Target, an ImmA/IrrE family metallo-endopeptidase from an unclassified Bifidobacterium: MNTDLELFARNWAKVYVLPMEDGFKGAYDIERDAIYLSDRLTDVQHKCVLAHELSHARHGDCGCRNGHDAAELRADIEAARMLIDQADYMNAERCCDNPSWIASELGVTPDLILAYRCWLHDTIPNFYQNNLVD

Starting nanobody: QVQLQESGGGLVQAGGSLRLSCAASGTSISRYITGWYRQAPGKEREFVATIAGDFLTPYADSVKGRFTISRDNAKNTVYLQMNSLKPEDTAVYYCAVFSIGSDRESYWGQGTQVTVSS

A model of the two together, with the target as the first chain:
């Protein structure tokens, strides 16, 4: 299945959808400049994992242990910025601030909601005090 | 439902500039991959530029350095600034939005003619 997001991502890397080990969702292979996605992903997982791996492809991330956590956070922030509309986020958070609930409402994984909050907090001062803080 | 309306096309001499606008209604463009495509007579429609997340802006090789895509989410409008225009840029330019999900929803504008004379 070729999505419009897959076509967009091919500006940076080859994209393959194939069988993977249980528990593996996606990977970026710097040696082949290729993104691999599991053929077992739900629609929500597919777009979130693809957007995450696209960040690795854009930055040439090698998966080395010491840089892994920073690159993973950056990948989640970039995926969240790509997939989450700010007005939709604000409306959902006004209803309920639970990250899993917001993720379900916005059609993304909870990790991206957490990453999006980090982005908003660091980029838009007083955001939570003025709009979303209880 | 979703409608896209291009404007800003016209006739310009080589080396000149134009700015295209695409106003969207019926949805928020920030939810989509948005961009510009073009079609010259007798040719297939080709990619020019797209924007996602307001920071991901791939360009076709033929326009890199000359064209700039941008998006104003408050105005629900995507722009294409075209500088250093060449006769080979002559085409009908189409605004398009594409879903980010697994569905293959896309919406296209009617197109605006850009003609670059030598």
């Amino acid at each position: 299945m070729n999505t419009d997001l897959e076509l967009f991502a091919r500006n940076w890397a080859k994209v393959y959808v194939l069988p993977m080990e249980d528990g593996f969702k996606g990977a970026y292979d710097i040696e082949r400049d290729a993104i691999y996605l599991s053929d077992r992903l739900t629609d929500v997982q597919h777009k979130c994992v693809l957007a995450h791996e696209l960040s690795h492809a854009r930055h040439g991330d090698c998966g080395c242990r010491n840089g892994h956590d920073a690159a993973e956070l950056r990948a989640d922030i970039e995926a969240a910025r790509m997939l989450i509309d700010q007005a939709d986020y604000m409306n959902a958070e006004r209803c309920c601030d639970n990250p899993s609930w917001i993720a379900s409402e916005l059609g993304v994984t909870p990790d991206l909601i957490l990453a999006y909050r980090c982005w908003l907090h660091d980029t838009i001062p007083n955001f939570y005090q003025n709009n979303l803080v209880d | 439902q979703v409608q896209l309306q291009e404007s800003g096309g016209g006739l310009v001499q080589a080396g000149g500039s134009l700015r295209l606008s695409c106003a969207a209604s019926g949805t928020s463009i920030s939810r989509y991959i948005t961009g510009w495509y073009r079609q010259a007579p007798g040719k297939e429609r080709e990619f020019v530029a797209t924007i996602a997340g307001d920071f991901l802006t791939p360009y076709a090789d033929s326009v890199k350095g000359r064209f700039t895509i941008s998006r104003d989410n408050a105005k629900n409008t995507v722009y294409l600034q075209m500088n250093s225009l060449k006769p080979e840029d002559t085409a009908v330019y189409y605004c398009a939005v594409f879903s980010i999900g697994s569905d293959r929803e896309s919406y296209w504008g009617q197109g605006t003619q850009v003609t670059v004379s030598s």

The site was largely helical. The target offered nonpolar side chains at L5, F8, W12, L54, M82 and L83, alongside charged ones that included D4, R58, E78, R81, D85 and D88. Residues are numbered sequentially along each chain, not by an antibody scheme. All structures and changes in binding described here were computed, and none was measured in the laboratory.

## Step 1: F98->S

In the nanobody's CDR3, F98 rested against the target's D4. Swapping it for serine gave a predicted loss, and phenylalanine stayed. Serine still reached D4, but probably covered less surface than the ring had.

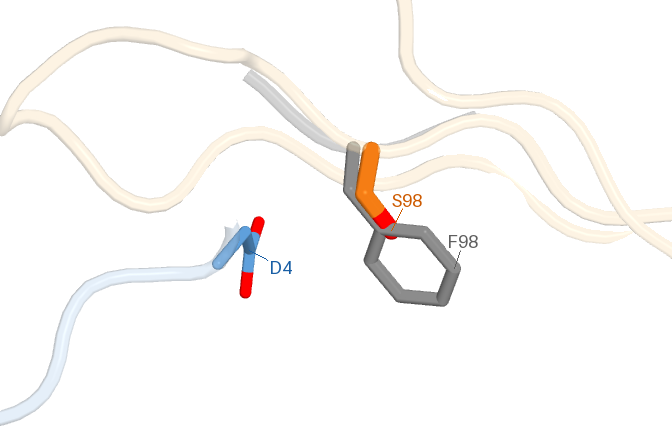
F98->S beside target D4, with the old side chain in gray, the new one in orange and target residues in blue. These views use one predicted model apiece and draw its polar contacts as dashes; some don't hold up in repeat predictions, and the text doesn't count them.

## Step 2: L56->S

L56, in CDR2, lay among the target's F8, W12, R58 and M82. The serine variant scored far below the starting design and was dropped. It could not be placed reliably on the target, but a small polar group would plausibly be a poor partner for this mostly nonpolar patch.

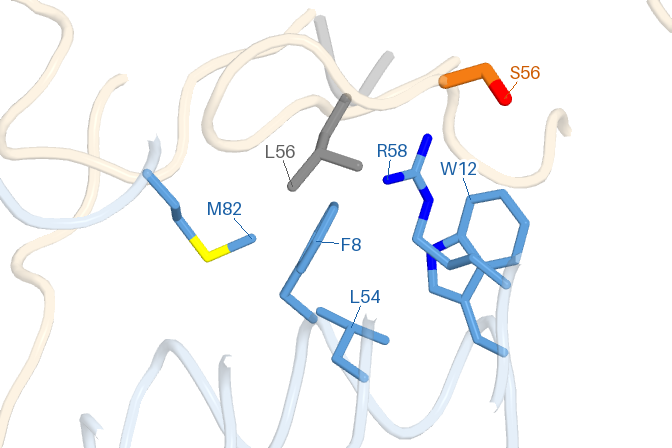
L56->S with target F8, W12, L54, R58 and M82.

## Step 3: F98->W

This swap enlarged the nanobody ring that touched the target's D4. Predicted binding was much weaker, no dependable complex emerged, and F98 was retained. With both serine and tryptophan faring worse, the position seemed to suit a side chain of about phenylalanine's size.

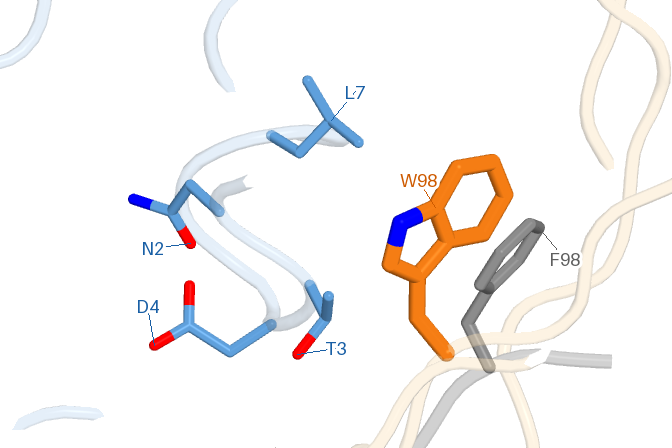
F98->W with target N2, T3, D4 and L7.

## Step 4: L56->V

The leucine contacting target F8, W12, R58 and M82 was shortened to valine. The result was a better predicted binder and became the best design so far.

V56 itself only grazed W12, but its neighbors' contacts changed. Nanobody D54 gained a backbone hydrogen bond to target R58 and a salt bridge with R81. Nanobody F55 left R81 and now touched the patch that leucine had covered, while I33 reached target D4 and P58 lost target F8. Valine may have made room for the loop to settle differently. Since serine had not helped, valine's branched, nonpolar character probably mattered as well as its size.

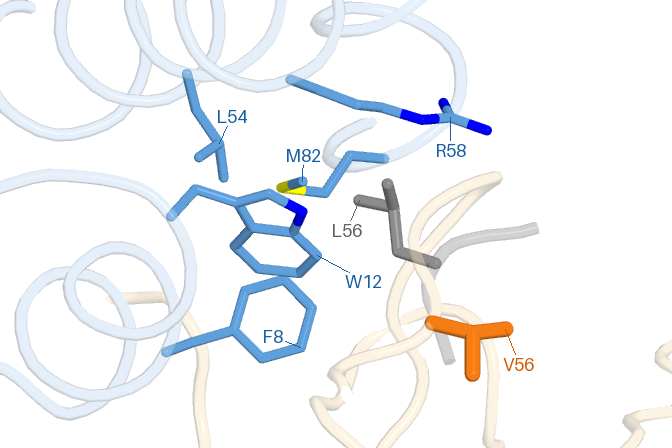
L56->V with target F8, W12, L54, R58 and M82.

## Step 5: V56->M

The valine at the edge of target W12 gave way to a long, flexible methionine. This was predicted to be harmful, so V56 remained. M56 touched target F8, R58 and M82, much as leucine had. Nanobody F55 returned to target R81, while the hydrogen bonds from D54 to target R58 and from S28 to target D85 disappeared. A longer side chain here apparently made its own contacts at its neighbors' expense.

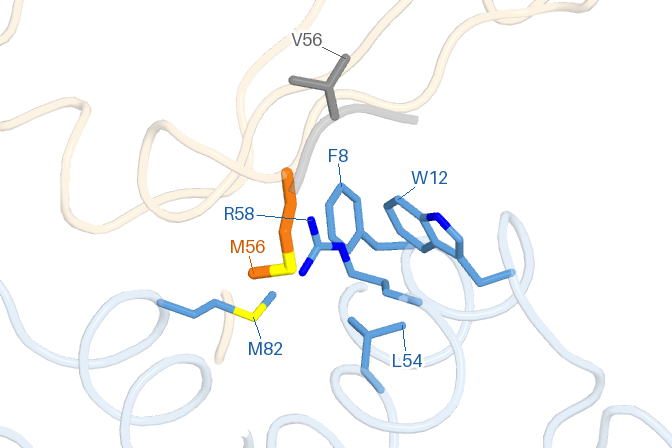
V56->M with target F8, W12, L54, R58 and M82.

## Step 6: G53->P

G53 of CDR2 made only glancing contact with the target's R81 and M82. With proline there, the nanobody scored far below the best design so far, and the swap was discarded. There was no trustworthy complex to inspect. Proline restricts the backbone where glycine frees it, so it may have prevented the turn this loop needed.

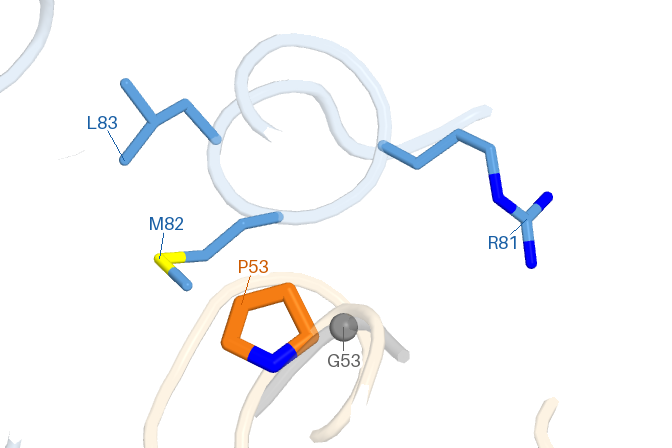
G53->P laid onto the earlier design's pose, near target R81, M82 and L83.

## Step 7: R31->E

In CDR1, R31 formed a salt bridge with the target's D88. Reversing its charge brought a large predicted loss, and arginine was kept. The variant's placement was uncertain, but electrostatics offered a likely reason: glutamate would forfeit the bridge and face repulsion from target D85 and D88.

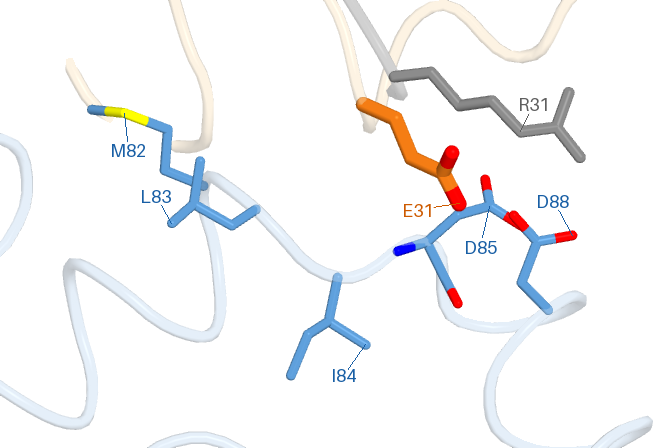
R31->E laid onto the earlier design's pose, near target residues including D85 and D88.

## Step 8: A52->V + F55->Y

Nanobody A52 sat against target F8 and M82, while F55 was surrounded by target F8, W12, L54, S55, R58, E78 and M82. Enlarging both produced a much poorer predicted binder, which was set aside. No reliable binding geometry was found. Either valine's extra methyl groups or tyrosine's hydroxyl could have crowded a close fit, and the paired swaps did not show which.

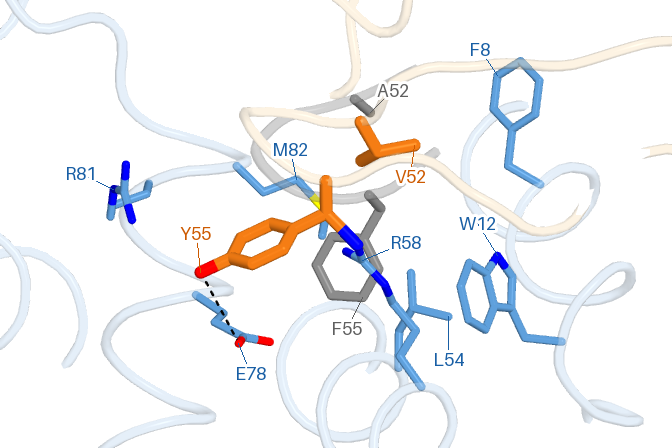
A52->V + F55->Y with target F8, W12, L54, R58, E78, R81 and M82.

## Step 9: D54->S

Nanobody D54 had a backbone hydrogen bond to target R58 and a salt bridge with R81. Serine was predicted to be harmless but no improvement, and aspartate stayed. S54 kept the backbone bond and added a hydrogen bond to R58, which perhaps made up for the missing bridge.

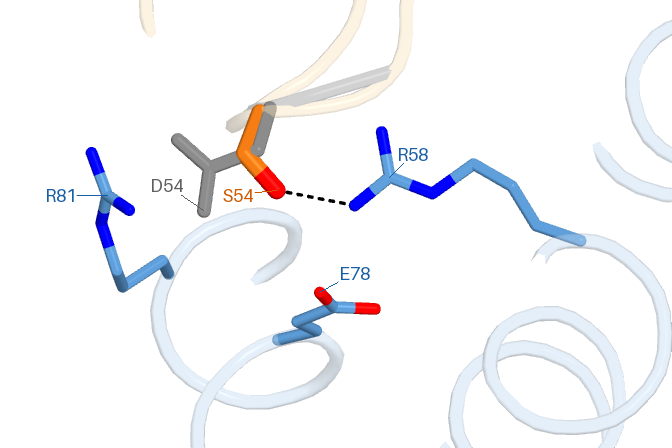
D54->S with target R58, E78 and R81.

## Step 10: I51->V

I51, in CDR2, only brushed the target's F8. Trimming it to valine yielded a predicted gain, and the swap was carried forward. V51 was just as marginal a partner for F8, and nanobody R104 stopped packing against target D4. These contacts did not explain the gain.

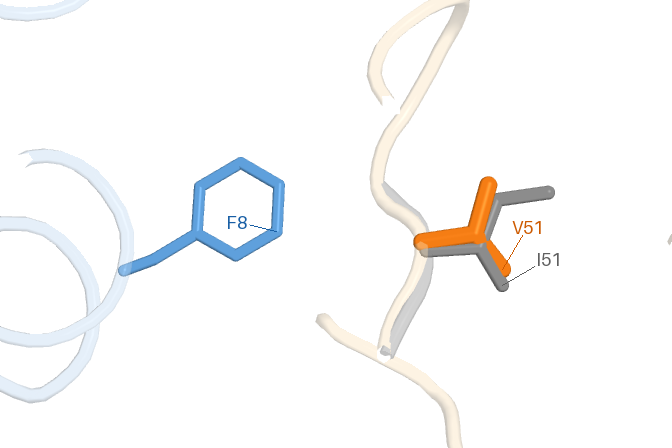
I51->V near target F8.

## Step 11: T57->A + I100->Y

T57 in CDR2 touched target F8, N11 and W12, and I100 in CDR3 touched target L5 and L83. Predicted binding was stronger with the two swaps, and both entered the best design so far.

A57 kept threonine's partners. Y100 kept isoleucine's, extended onto target M82 and hydrogen-bonded to that residue's backbone. Elsewhere, nanobody R104 gained packing with target T3, while P58 and S102 lost theirs with target W12 and D43, respectively. Tyrosine's ring and hydroxyl plausibly suited a nonpolar patch with an accessible backbone group, but neither swap was tested alone, so neither could take the credit.

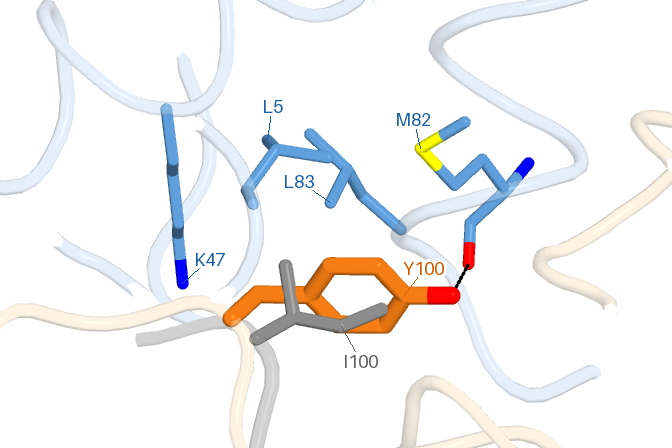
I100->Y with target L5, K47, M82 and L83.

## Step 12: P58->Q

Nanobody P58 leaned on the target's N11. The glutamine variant scored below the best design so far and was not kept. Q58 touched both N11 and W12, and V56 settled against target F8 and W12. However, nanobody D54 lost its links to target R58 and R81, and F55 lost F8. Proline's rigidity may have helped hold those neighbors in place.

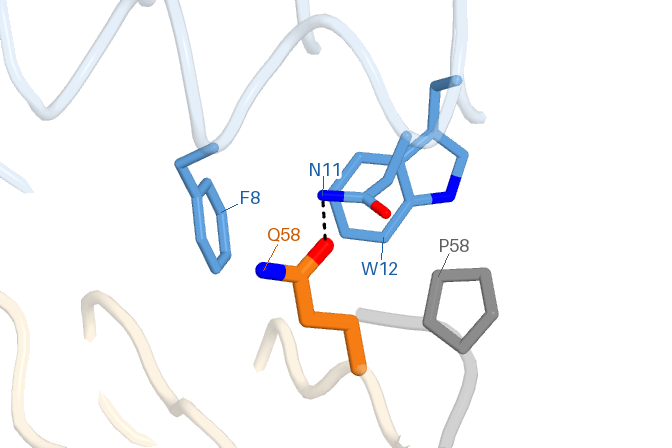
P58->Q with target F8, N11 and W12.

## Step 13: Y100->K

Nanobody Y100 covered target L5, M82 and L83 and bonded to the M82 backbone. Lysine was predicted to be very harmful, and tyrosine remained. K100 preserved the hydrogen bond and the L83 contact but no longer packed against L5 or M82. Nanobody A52 also lost M82, and S28 and D54 lost hydrogen bonds. The bond to M82 was thus apparently insufficient without the broad nonpolar surface that tyrosine or isoleucine supplied.

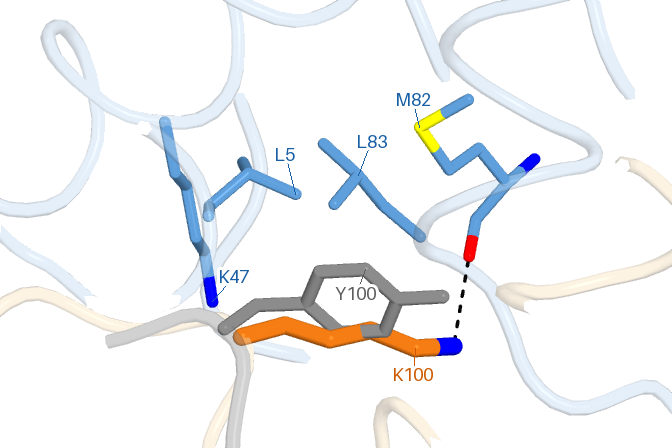
Y100->K with target L5, K47, M82 and L83.

## Step 14: V51->F + A52->I

In CDR2, V51 skimmed target F8, and A52 lay against F8 and M82. Making both bulkier caused a large predicted loss, and neither swap was retained. The variant had no credible docked arrangement. As in step 8, crowding at position 52 was a possible cause, though the accompanying swap could equally have been responsible.

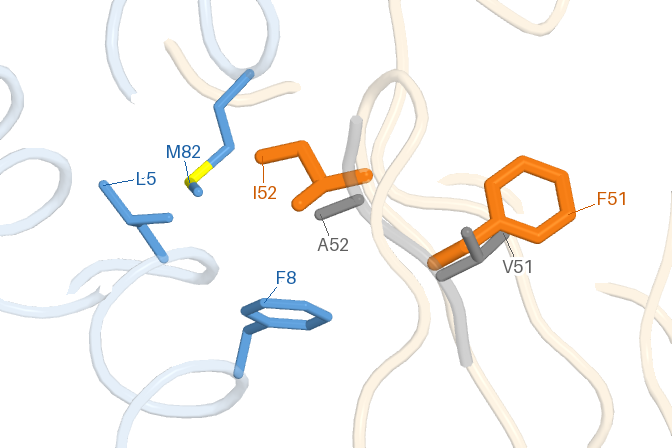
V51->F + A52->I with target L5, F8 and M82.

## Step 15: G53->Q

Glutamine replaced the nanobody glycine that lightly touched target R81 and M82. Predicted binding was weaker, so glycine stayed. Q53 packed against M82, but nanobody F55 lost target F8, and the hydrogen bonds from D54 to target R58 and from S28 to target D85 were gone. Together with the proline result, this suggested that the loop relied on glycine's small size or backbone freedom.

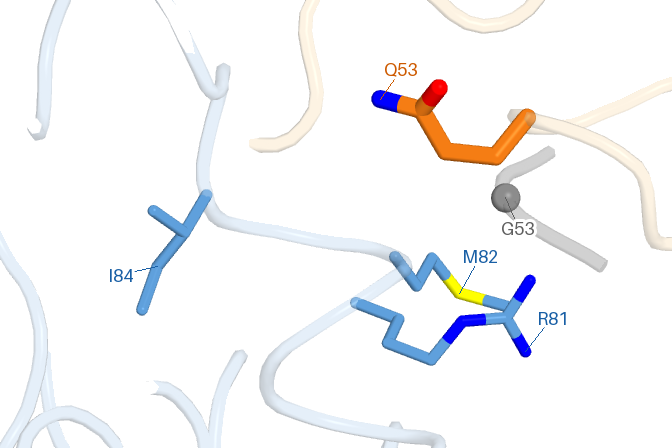
G53->Q with target R81, M82 and I84.

## The resulting design and its interface

The best design overall came from step 11 and carried I51->V + L56->V + T57->A + I100->Y. It was a far better predicted binder than the start, and its interface was modelled with confidence.

Final nanobody: QVQLQESGGGLVQAGGSLRLSCAASGTSISRYITGWYRQAPGKEREFVATVAGDFVAPYADSVKGRFTISRDNAKNTVYLQMNSLKPEDTAVYYCAVFSYGSDRESYWGQGTQVTVSS

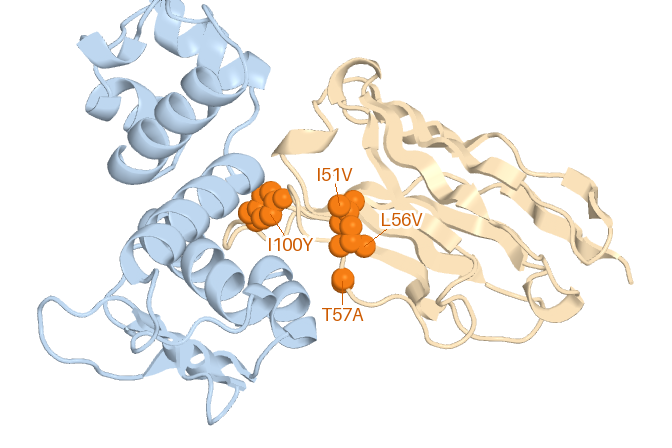
The whole final complex, with the target in pale blue, the nanobody in pale orange and side chains that differ from the start as orange spheres.

The predictions favored a binder that covered the target's nonpolar surface with aromatic side chains. F55 filled the patch around target F8, W12, L54 and M82, while Y100 covered L5, M82 and L83 and bonded to the backbone. Nanobody I33, T50, A52 and A57 completed the packing around target F8, and phenylalanine was preferred at 98.

Around this core, the favored polar residues complemented the target's charges. Nanobody R31 paired with D88, S28 and S30 with D85, S102 with D43, and R104 with D4. Position 54 accepted either aspartate or serine opposite the target's arginines.

In CDR2, the predictions favored compact residues around F55: valine at 51 and 56, glycine at 53 and proline at 58. They disfavored a negative charge at 31, serine at 56, serine or tryptophan at 98, lysine at 100, and the paired enlargements involving 52. Longer side chains at 53, 56 and 58 were also best avoided, since each touched more of the target itself while its neighbors lost contacts and predicted binding weakened.